# Recognition of a phage protein by a helical minibinder

The target was a phage protein with the sequence: MADQKFIDIKVIQGGWNVDAGQQPEQASDLYSIAQDVKHRIMESGLARRLLAERNPTLRADVLVQIEQAAEQDERIIPGSVYANETKIGTVELTAKAFDFSDSIDIEVNQ

The starting design was: SIAEIIRTIRKIINVIKYLIIWIRQLKKEPPSNPEARSEIPKKIKEAFEELIELIIKLIKLIKSQ

The two are predicted to dock like this:
Amino acid sequence: MADQKFIDIKVIQGGWNVDAGQQPEQASDLYSIAQDVKHRIMESGLARRLLAERNPTLRADVLVQIEQAAEQDERIIPGSVYANETKIGTVELTAKAFDFSDSIDIEVNQ
Amino acid sequence: SIAEIIRTIRKIINVIKYLIIWIRQLKKEPPSNPEARSEIPKKIKEAFEELIELIIKLIKLIKSQ
């Protein structure tokens, strides 16, 4: 589903797609990664599970599972994802992607 | 906190796992073209940099406990 741009990026090298005349900047690639990670977490039901879990230990475990889900994306540097619940129903992730120097912030609302 | 220390240790172990996988992949079946051949070493470099940051974070967490 979300791999159309990143398949093109892998083929081209240098972080842009095959549409050379409309090459998006690295910011477009980062947004695509962030959107794919957000959708993976939303589709997994982990954000909904976090809302329903009242046990603090189990809530922490769900956050770790969210981090692991984000790191399943091959473009994410392993070990770089931190998931924190900033308010009820909102999880903010920081992550690093290969080929990018800056962290990405991903917000998952339920 | 102890939970944060454990979380950081798990991340370190995970990074080391990927480093081993990629080093083995580079030895066993190196990519045939130059751009693809540079991709695995670049991932190794960037993951190793993250490993160093995680180790520094772990030391700080231990000292703050």
């Amino acid at each position: 589903m979300a791999d159309q741009k990143f398949i093109d990026i892998k083929v081209i090298q240098g972080g842009w797609n095959v549409d050379a005349g409309q090459q998006p900047e690295q910011a477009s690639d980062l947004y695509s990664i962030a959107q794919d990670v957000k959708h993976r977490i939303m589709e997994s039901g982990l954000a909904r599970r976090l809302l329903a879990e009242r046990n603090p230990t189990l809530r922490a475990d769900v956050l770790v599972q969210i981090e692991q889900a984000a790191e399943q994306d091959e473009r994410i540097i392993p070990g770089s994802v931190y998931a924190n619940e900033t308010k009820i129903g909102t999880v903010e992730l920081t992550a690093k992607a290969f080929d990018f120097s800056d962290s990405i912030d991903i917000e998952v609302n339920q | 906190s102890i939970a944060e220390i454990i979380r950081t240790i798990r991340k370190i172990i995970n990074v080391i796992k990927y480093l081993i996988i990629w080093i083995r992949q580079l030895k066993k079946e190196p990519p045939s073209n130059p751009e693809a051949r540079s991709e695995i070493p670049k991932k190794i470099k960037e993951a190793f940099e993250e490993l160093i940051e995680l180790i520094i974070k772990l030391i700080k967490l231990i000292k703050s406990q």

All structures were computed, and the effect of each edit was inferred from those predictions rather than measured.

Trial 1. V15T was expected to lower affinity for the target sharply. Val15, on the binder's first helix, had packed against the target's loop residue Pro78. Threonine kept that contact and added a hydrogen bond to the proline's backbone, while binder Arg10 gained a salt bridge to target Asp61. These contacts did not explain the loss, although burying a hydroxyl may have been costly.

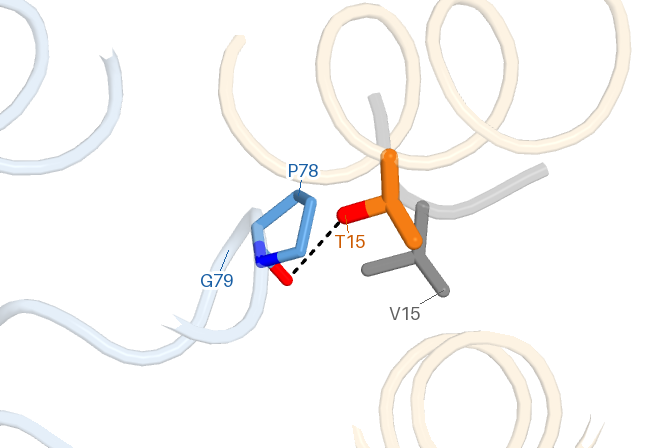
V15T beside target Pro78 and Gly79, with the old side chain gray, the new one orange and target residues blue. Only one of the repeated predictions is pictured each time, with dashes for its possible hydrogen bonds; the text goes by what most predictions agree on, which may be fewer bonds.

Trial 2. Predicted binding under V15I was preserved. Isoleucine packed on target Pro78 as valine had, suggesting that a branched, nonpolar side chain suited the site better than threonine. The starting sequence remained the working design.

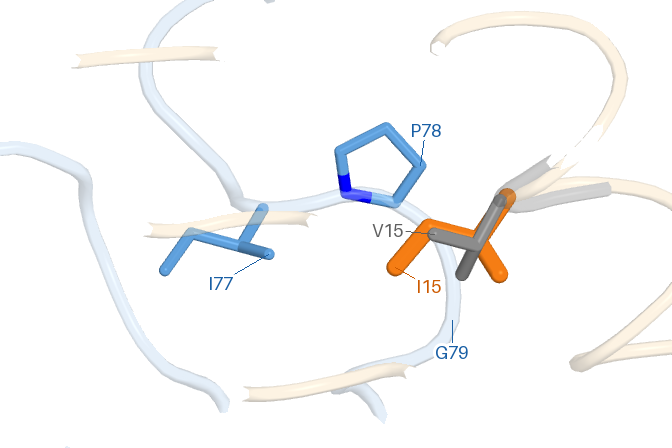
V15I beside target Ile77, Pro78 and Gly79.

Trial 3. Introducing R7V/Y18R/L54M/K57M brought a steep decline in predicted binding, and the binder could no longer be placed reliably. Its Arg7 had formed a salt bridge with target Glu67 and a hydrogen bond to the Ala83 backbone, neither possible for a valine side chain. Binder Tyr18 had rested on target Pro78, Lys57 had hydrogen-bonded to Tyr82, and Leu54 had grazed the surface. No single edit could be blamed.

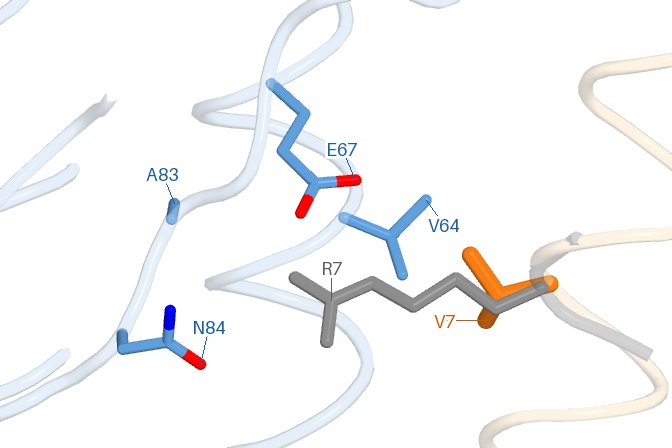
R7V, overlaid on the earlier pose, near target Val64, Glu67, Ala83 and Asn84.

Trial 4. The prediction for K11V/V15F/E35R/A36Q was a large loss of binding, with no dependable pose. Binder Lys11 had paired with target Glu67, hydrogen-bonded to the Val81 backbone and packed on Gly79 and Tyr82. Valine lacked its charge and reach, and phenylalanine at position 15 may have crowded target Pro78. Binder Glu35 and Ala36 had made no steady contact.

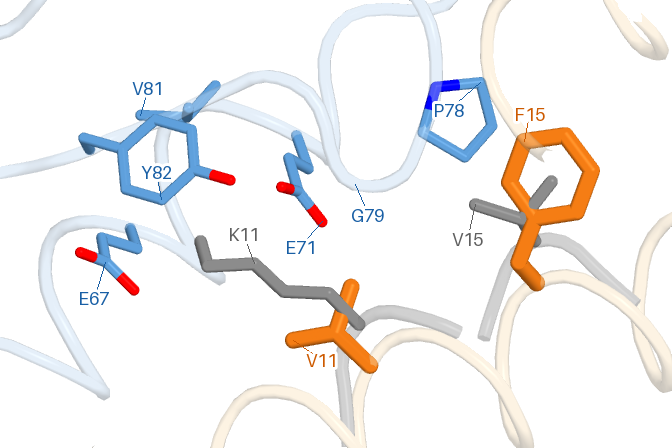
K11V/V15F, overlaid on the earlier pose, near target Glu67, Pro78, Val81 and Tyr82.

Trial 5. Y18L/E39D/E50N/L54R came out far behind the working design in predicted binding, its placement uncertain. The edits removed the binder's ring from target Pro78 and the acid, Glu50, that had paired with target Lys96. They also put a charge at position 54, near target Tyr82, while keeping an acid at 39, which had sat close to target Asp99. Their effects could not be separated.

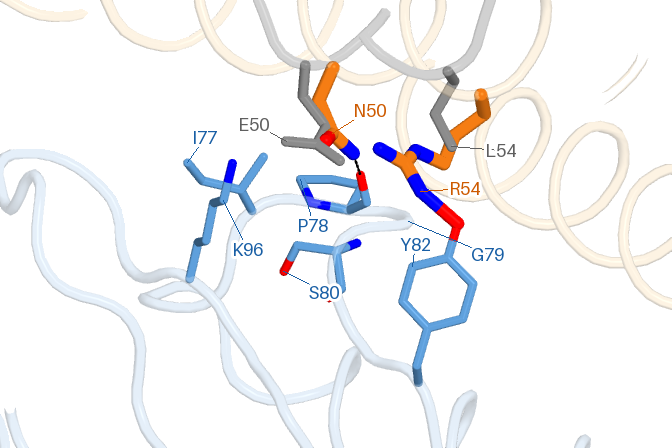
E50N/L54R near target Ile77, Ser80, Tyr82 and Lys96.

Trial 6. K42R/E46L/E50D/L54M was expected to weaken binding greatly, and no convincing complex emerged. On the binder's second helix, Lys42 had paired with target Asp99, while Glu46 had packed on Phe98 and hydrogen-bonded to the Asp99 backbone. Leucine could not make that bond. The other edits conserved chemical character but altered shape, so they too may have contributed.

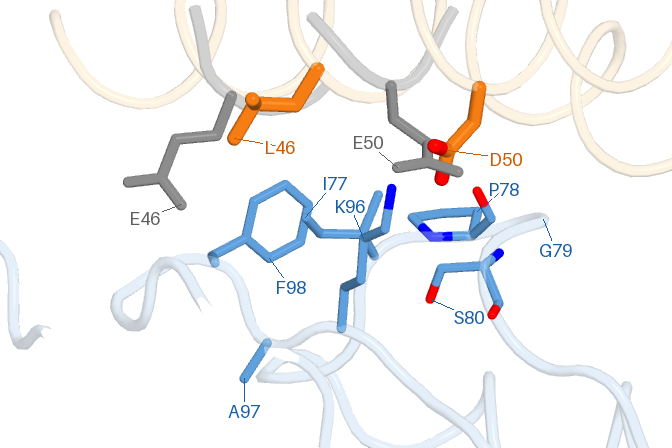
E50D/E46L near target Ile77, Ser80, Lys96 and Phe98.

Trial 7. Predicted binding under K11Y was severely impaired. This edit alone left the binder without a reliable pose. Lysine's slender chain and terminal amine had served target Glu67 and the Val81 backbone together, an arrangement that a bulky, neutral ring probably could not reproduce.

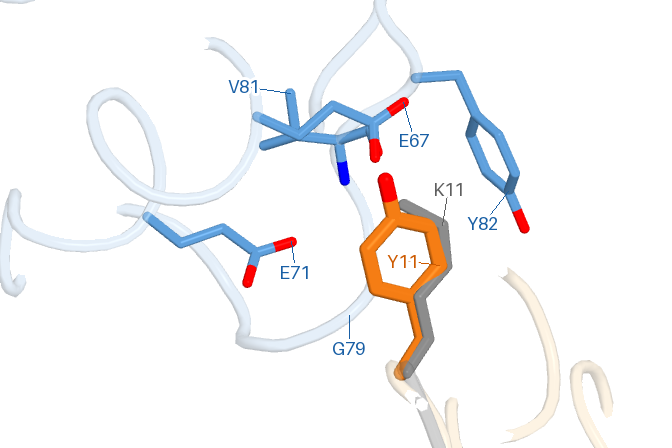
K11Y, overlaid on the earlier pose, near target Glu67, Val81 and Tyr82.

Trial 8. Introducing N14R improved predicted binding. Binder Asn14 had hydrogen-bonded to Glu71 on a target helix, and arginine turned that contact into a salt bridge. A long, positive side chain appeared to complement this acidic patch better. N14R entered the working design.

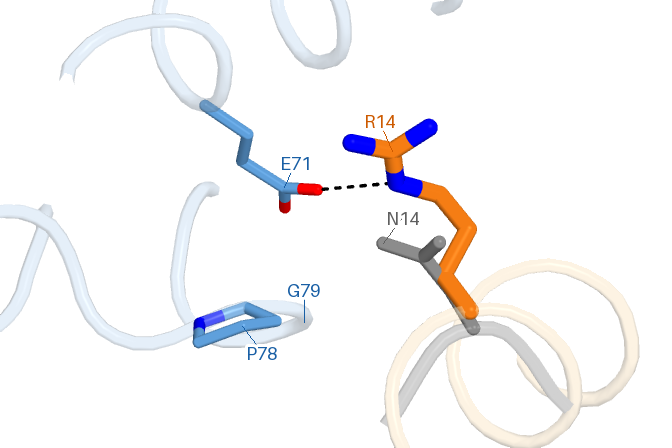
N14R near target Glu71, Pro78 and Gly79.

Trial 9. The forecast for E53Q was essentially no change in binding. Binder Glu53 had formed a salt bridge with target Lys96, whereas glutamine made no steady contact. That ion pair evidently contributed little, and the edit was not kept.

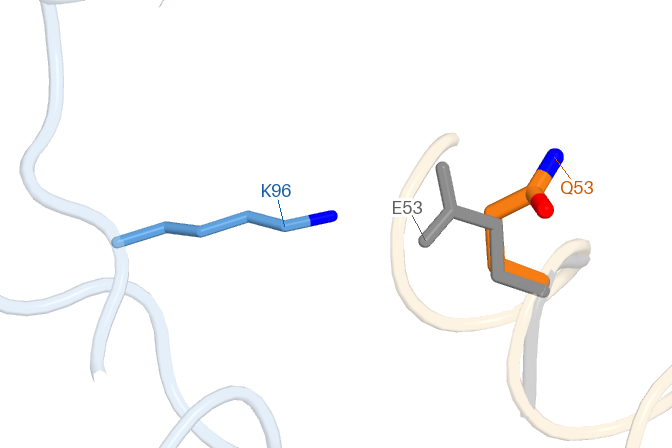
E53Q near target Lys96.

Trial 10. R7F fell far behind the working design in predicted binding and yielded no trustworthy pose. Phenylalanine could offer neither arginine's charge to target Glu67 nor its hydrogen bond to the Ala83 backbone. Nonpolar bulk seemed a poor substitute for those interactions.

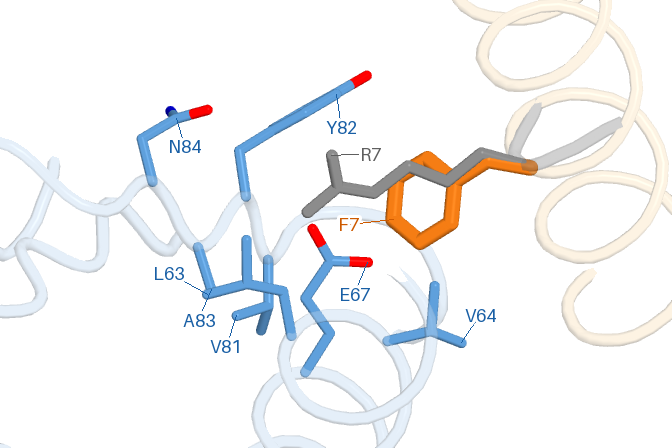
R7F, overlaid on the earlier pose, near target Leu63, Val64, Glu67 and Ala83.

Trial 11. K42F was expected to lower affinity. Phenylalanine still packed against target Asp99 but gave up lysine's salt bridge. Binder Glu46 also lost its hydrogen bond to the Asp99 backbone, and binder Glu39 no longer lay near that acid. The positive charge had probably helped hold these acidic surfaces together.

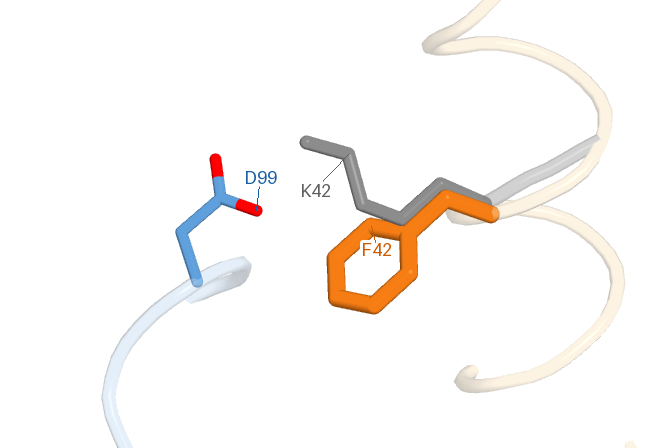
K42F beside target Asp99.

Trial 12. Under K11M/R14K/E46I/K57Q, predicted binding was badly impaired and the pose became uncertain. Methionine resembled binder Lys11 in shape but lacked its charge, and isoleucine lacked the hydrogen-bonding group of binder Glu46. The other edits altered the partners of target Glu71 and Tyr82. The result was consistent with a need for Lys11 without isolating it.

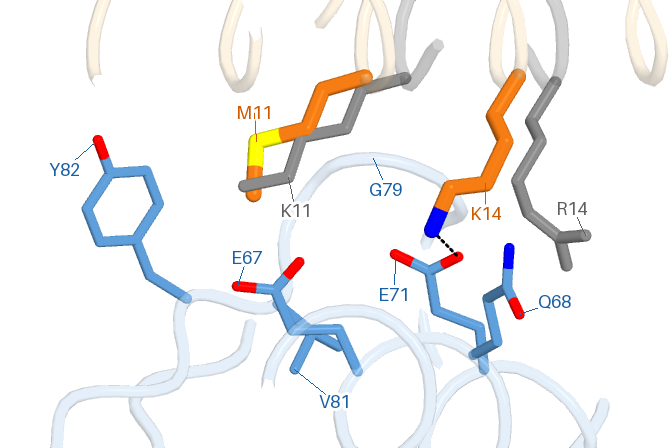
K11M/R14K near target Glu67, Gln68, Glu71 and Val81.

Trial 13. Introducing A3I gave an improvement in predicted binding. Binder Ala3 had made no steady contact, whereas isoleucine just reached Pro56 and Ala60 on a target helix. Binder Arg10 gained a salt bridge to target Asp61 and packing on Val64, and binder Leu54 settled against target Gly79. The larger side chain may have seated the whole binder more snugly. A3I joined N14R in the working design.

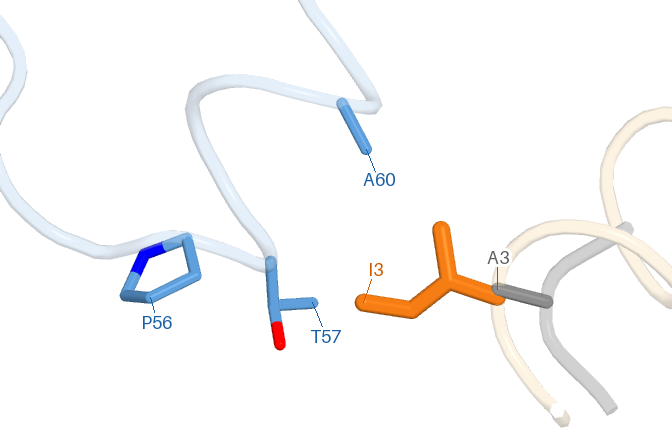
A3I near target Pro56, Thr57 and Ala60.

Trial 14. The prediction for I3T/R7L/K11G/V15L was a large loss of binding, with no settled placement. Both of the binder's salt bridges to target Glu67 were removed, along with the hydrogen bonds from the same side chains to the target backbone. That was a plausible cause, although the edits facing target Pro56 and Pro78 may have added to it.

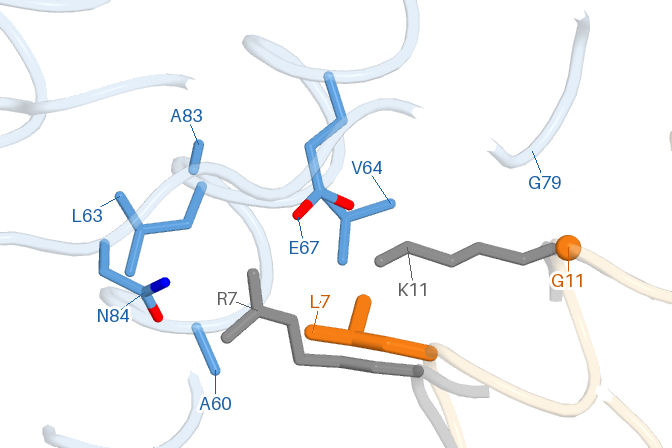
R7L/K11G, overlaid on the earlier pose, near target Val64, Glu67, Gly79 and Ala83.

Trial 15. R14Y came out behind the working design in predicted binding. Binder Arg14 had packed on target Gln68 and paired with Glu71. Tyrosine packed on target Glu71 and Pro78 but formed no salt bridge. As with asparagine, a neutral side chain appeared to serve this site less well.

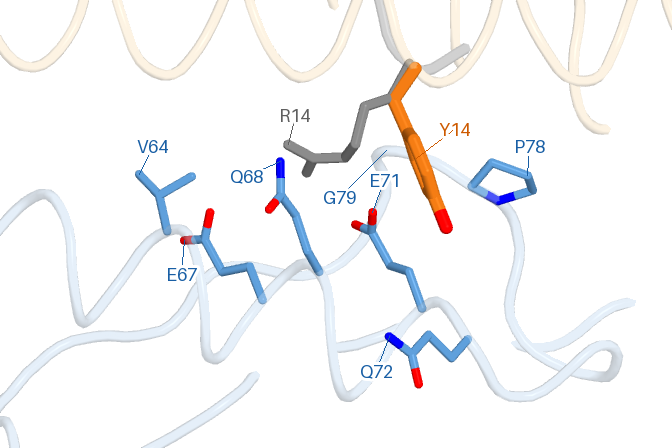
R14Y near target Gln68, Glu71 and Pro78.

Trial 16. A47T was expected to reduce affinity drastically, and the model found no reliable pose. Ala47, on the binder's second helix, had only brushed target Ile77 and Phe98. Such light contacts did not explain the loss, but a branched side chain may have lacked room among the neighbors it had in this design.

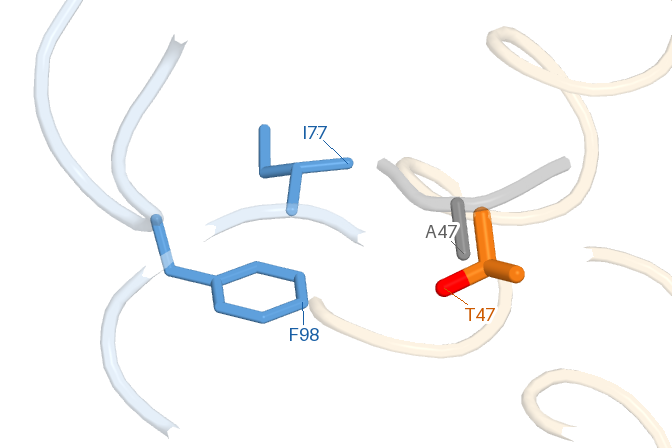
A47T, overlaid on the earlier pose, near target Ile77 and Phe98.

Trial 17. Predicted binding under K11S/K43Q/E46Y/E50Q was greatly impaired, and the binder's position was unresolved. Serine lacked the reach and charge of binder Lys11. The remaining edits changed Lys43 and Glu46, which had packed on target Phe98, and neutralized Glu50, the partner of target Lys96. Any of them could have contributed.

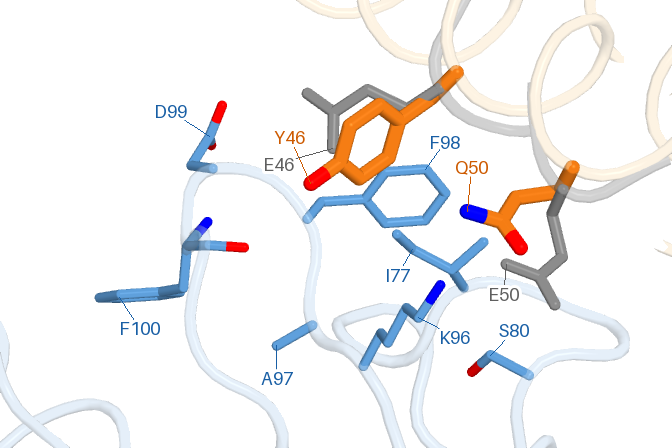
E50Q/E46Y near target Ile77, Lys96, Phe98 and Asp99.

Trial 18. Introducing Q25E/A47T/E50A/E53Q improved predicted binding, and all four edits entered the working design. Binder Thr47 now packed on target Pro78, while Ala50 only skimmed the target loop from Ile77 to Ser80. Both salt bridges to target Lys96 disappeared, and position 25 still made no steady contact. Binder Ile3, Lys11 and Lys42 gained packing on target Pro56, Glu67 and Asp99, respectively. Since A47T alone had been so damaging, shrinking residue 50 may have made room for it, although no variant isolated that pairing.

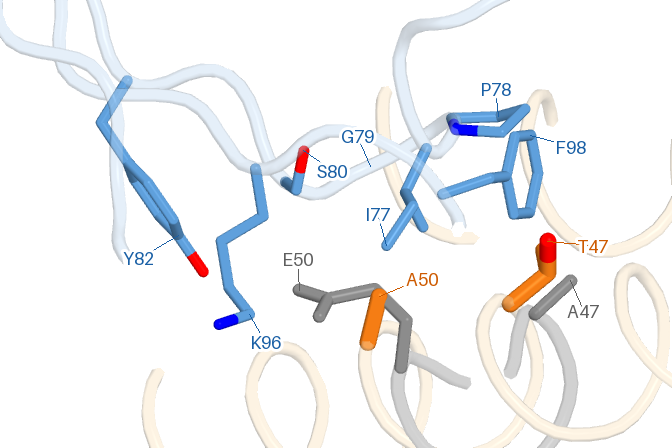
E50A/A47T near target Ile77, Pro78, Ser80, Lys96 and Phe98.

Trial 19. The forecast for W22F was a loss of binding. Binder Trp22 had spanned target Pro78 and Phe98, whereas phenylalanine made no steady contact, and binder Lys42 lost its packing on target Asp99. The smaller ring apparently could not bridge the gap, and tryptophan was retained.

The best design was that of trial 18, which carried A3I/N14R/Q25E/A47T/E50A/E53Q and was predicted to bind far better than the start.

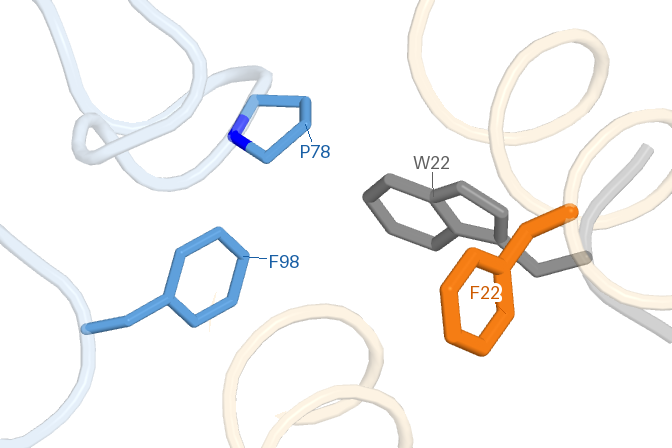
W22F near target Pro78 and Phe98.

The final sequence was: SIIEIIRTIRKIIRVIKYLIIWIRELKKEPPSNPEARSEIPKKIKETFEALIQLIIKLIKLIKSQ

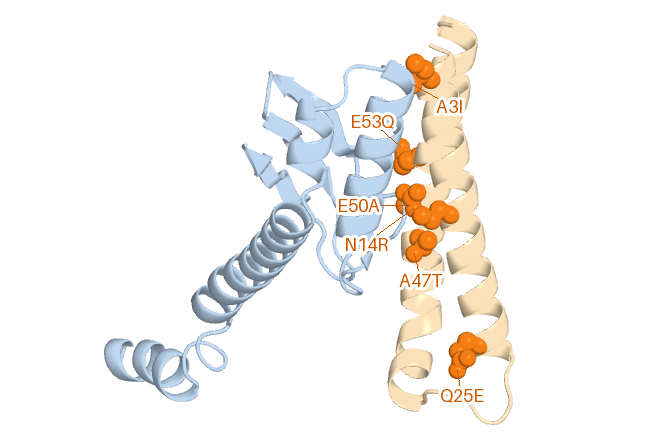
The final complex, with the target pale blue, the binder pale orange and side chains that differ from the start as orange spheres.

The predictions favored long, positive binder side chains facing the target's acids: Arg7 and Lys11 at Glu67, Arg14 at Glu71, and Lys42 at Asp99, with Arg10 also reaching Asp61. Binder Arg7 and Lys11, which additionally bonded to the target backbone, seemed especially hard to replace.

Around target Pro78, the predictions favored valine or isoleucine at binder position 15 and tryptophan at 22, while isoleucine at 3 extended the interface to target Pro56. Binder Tyr18, Lys43, Glu46, Leu54 and Lys57 remained in contact but were never varied alone. Salt bridges to target Lys96 appeared dispensable. The changes to avoid were aromatic replacements at binder positions 7, 11, 14 and 42, threonine at 15, a smaller ring at 22, and threonine at 47 without its accompanying edits.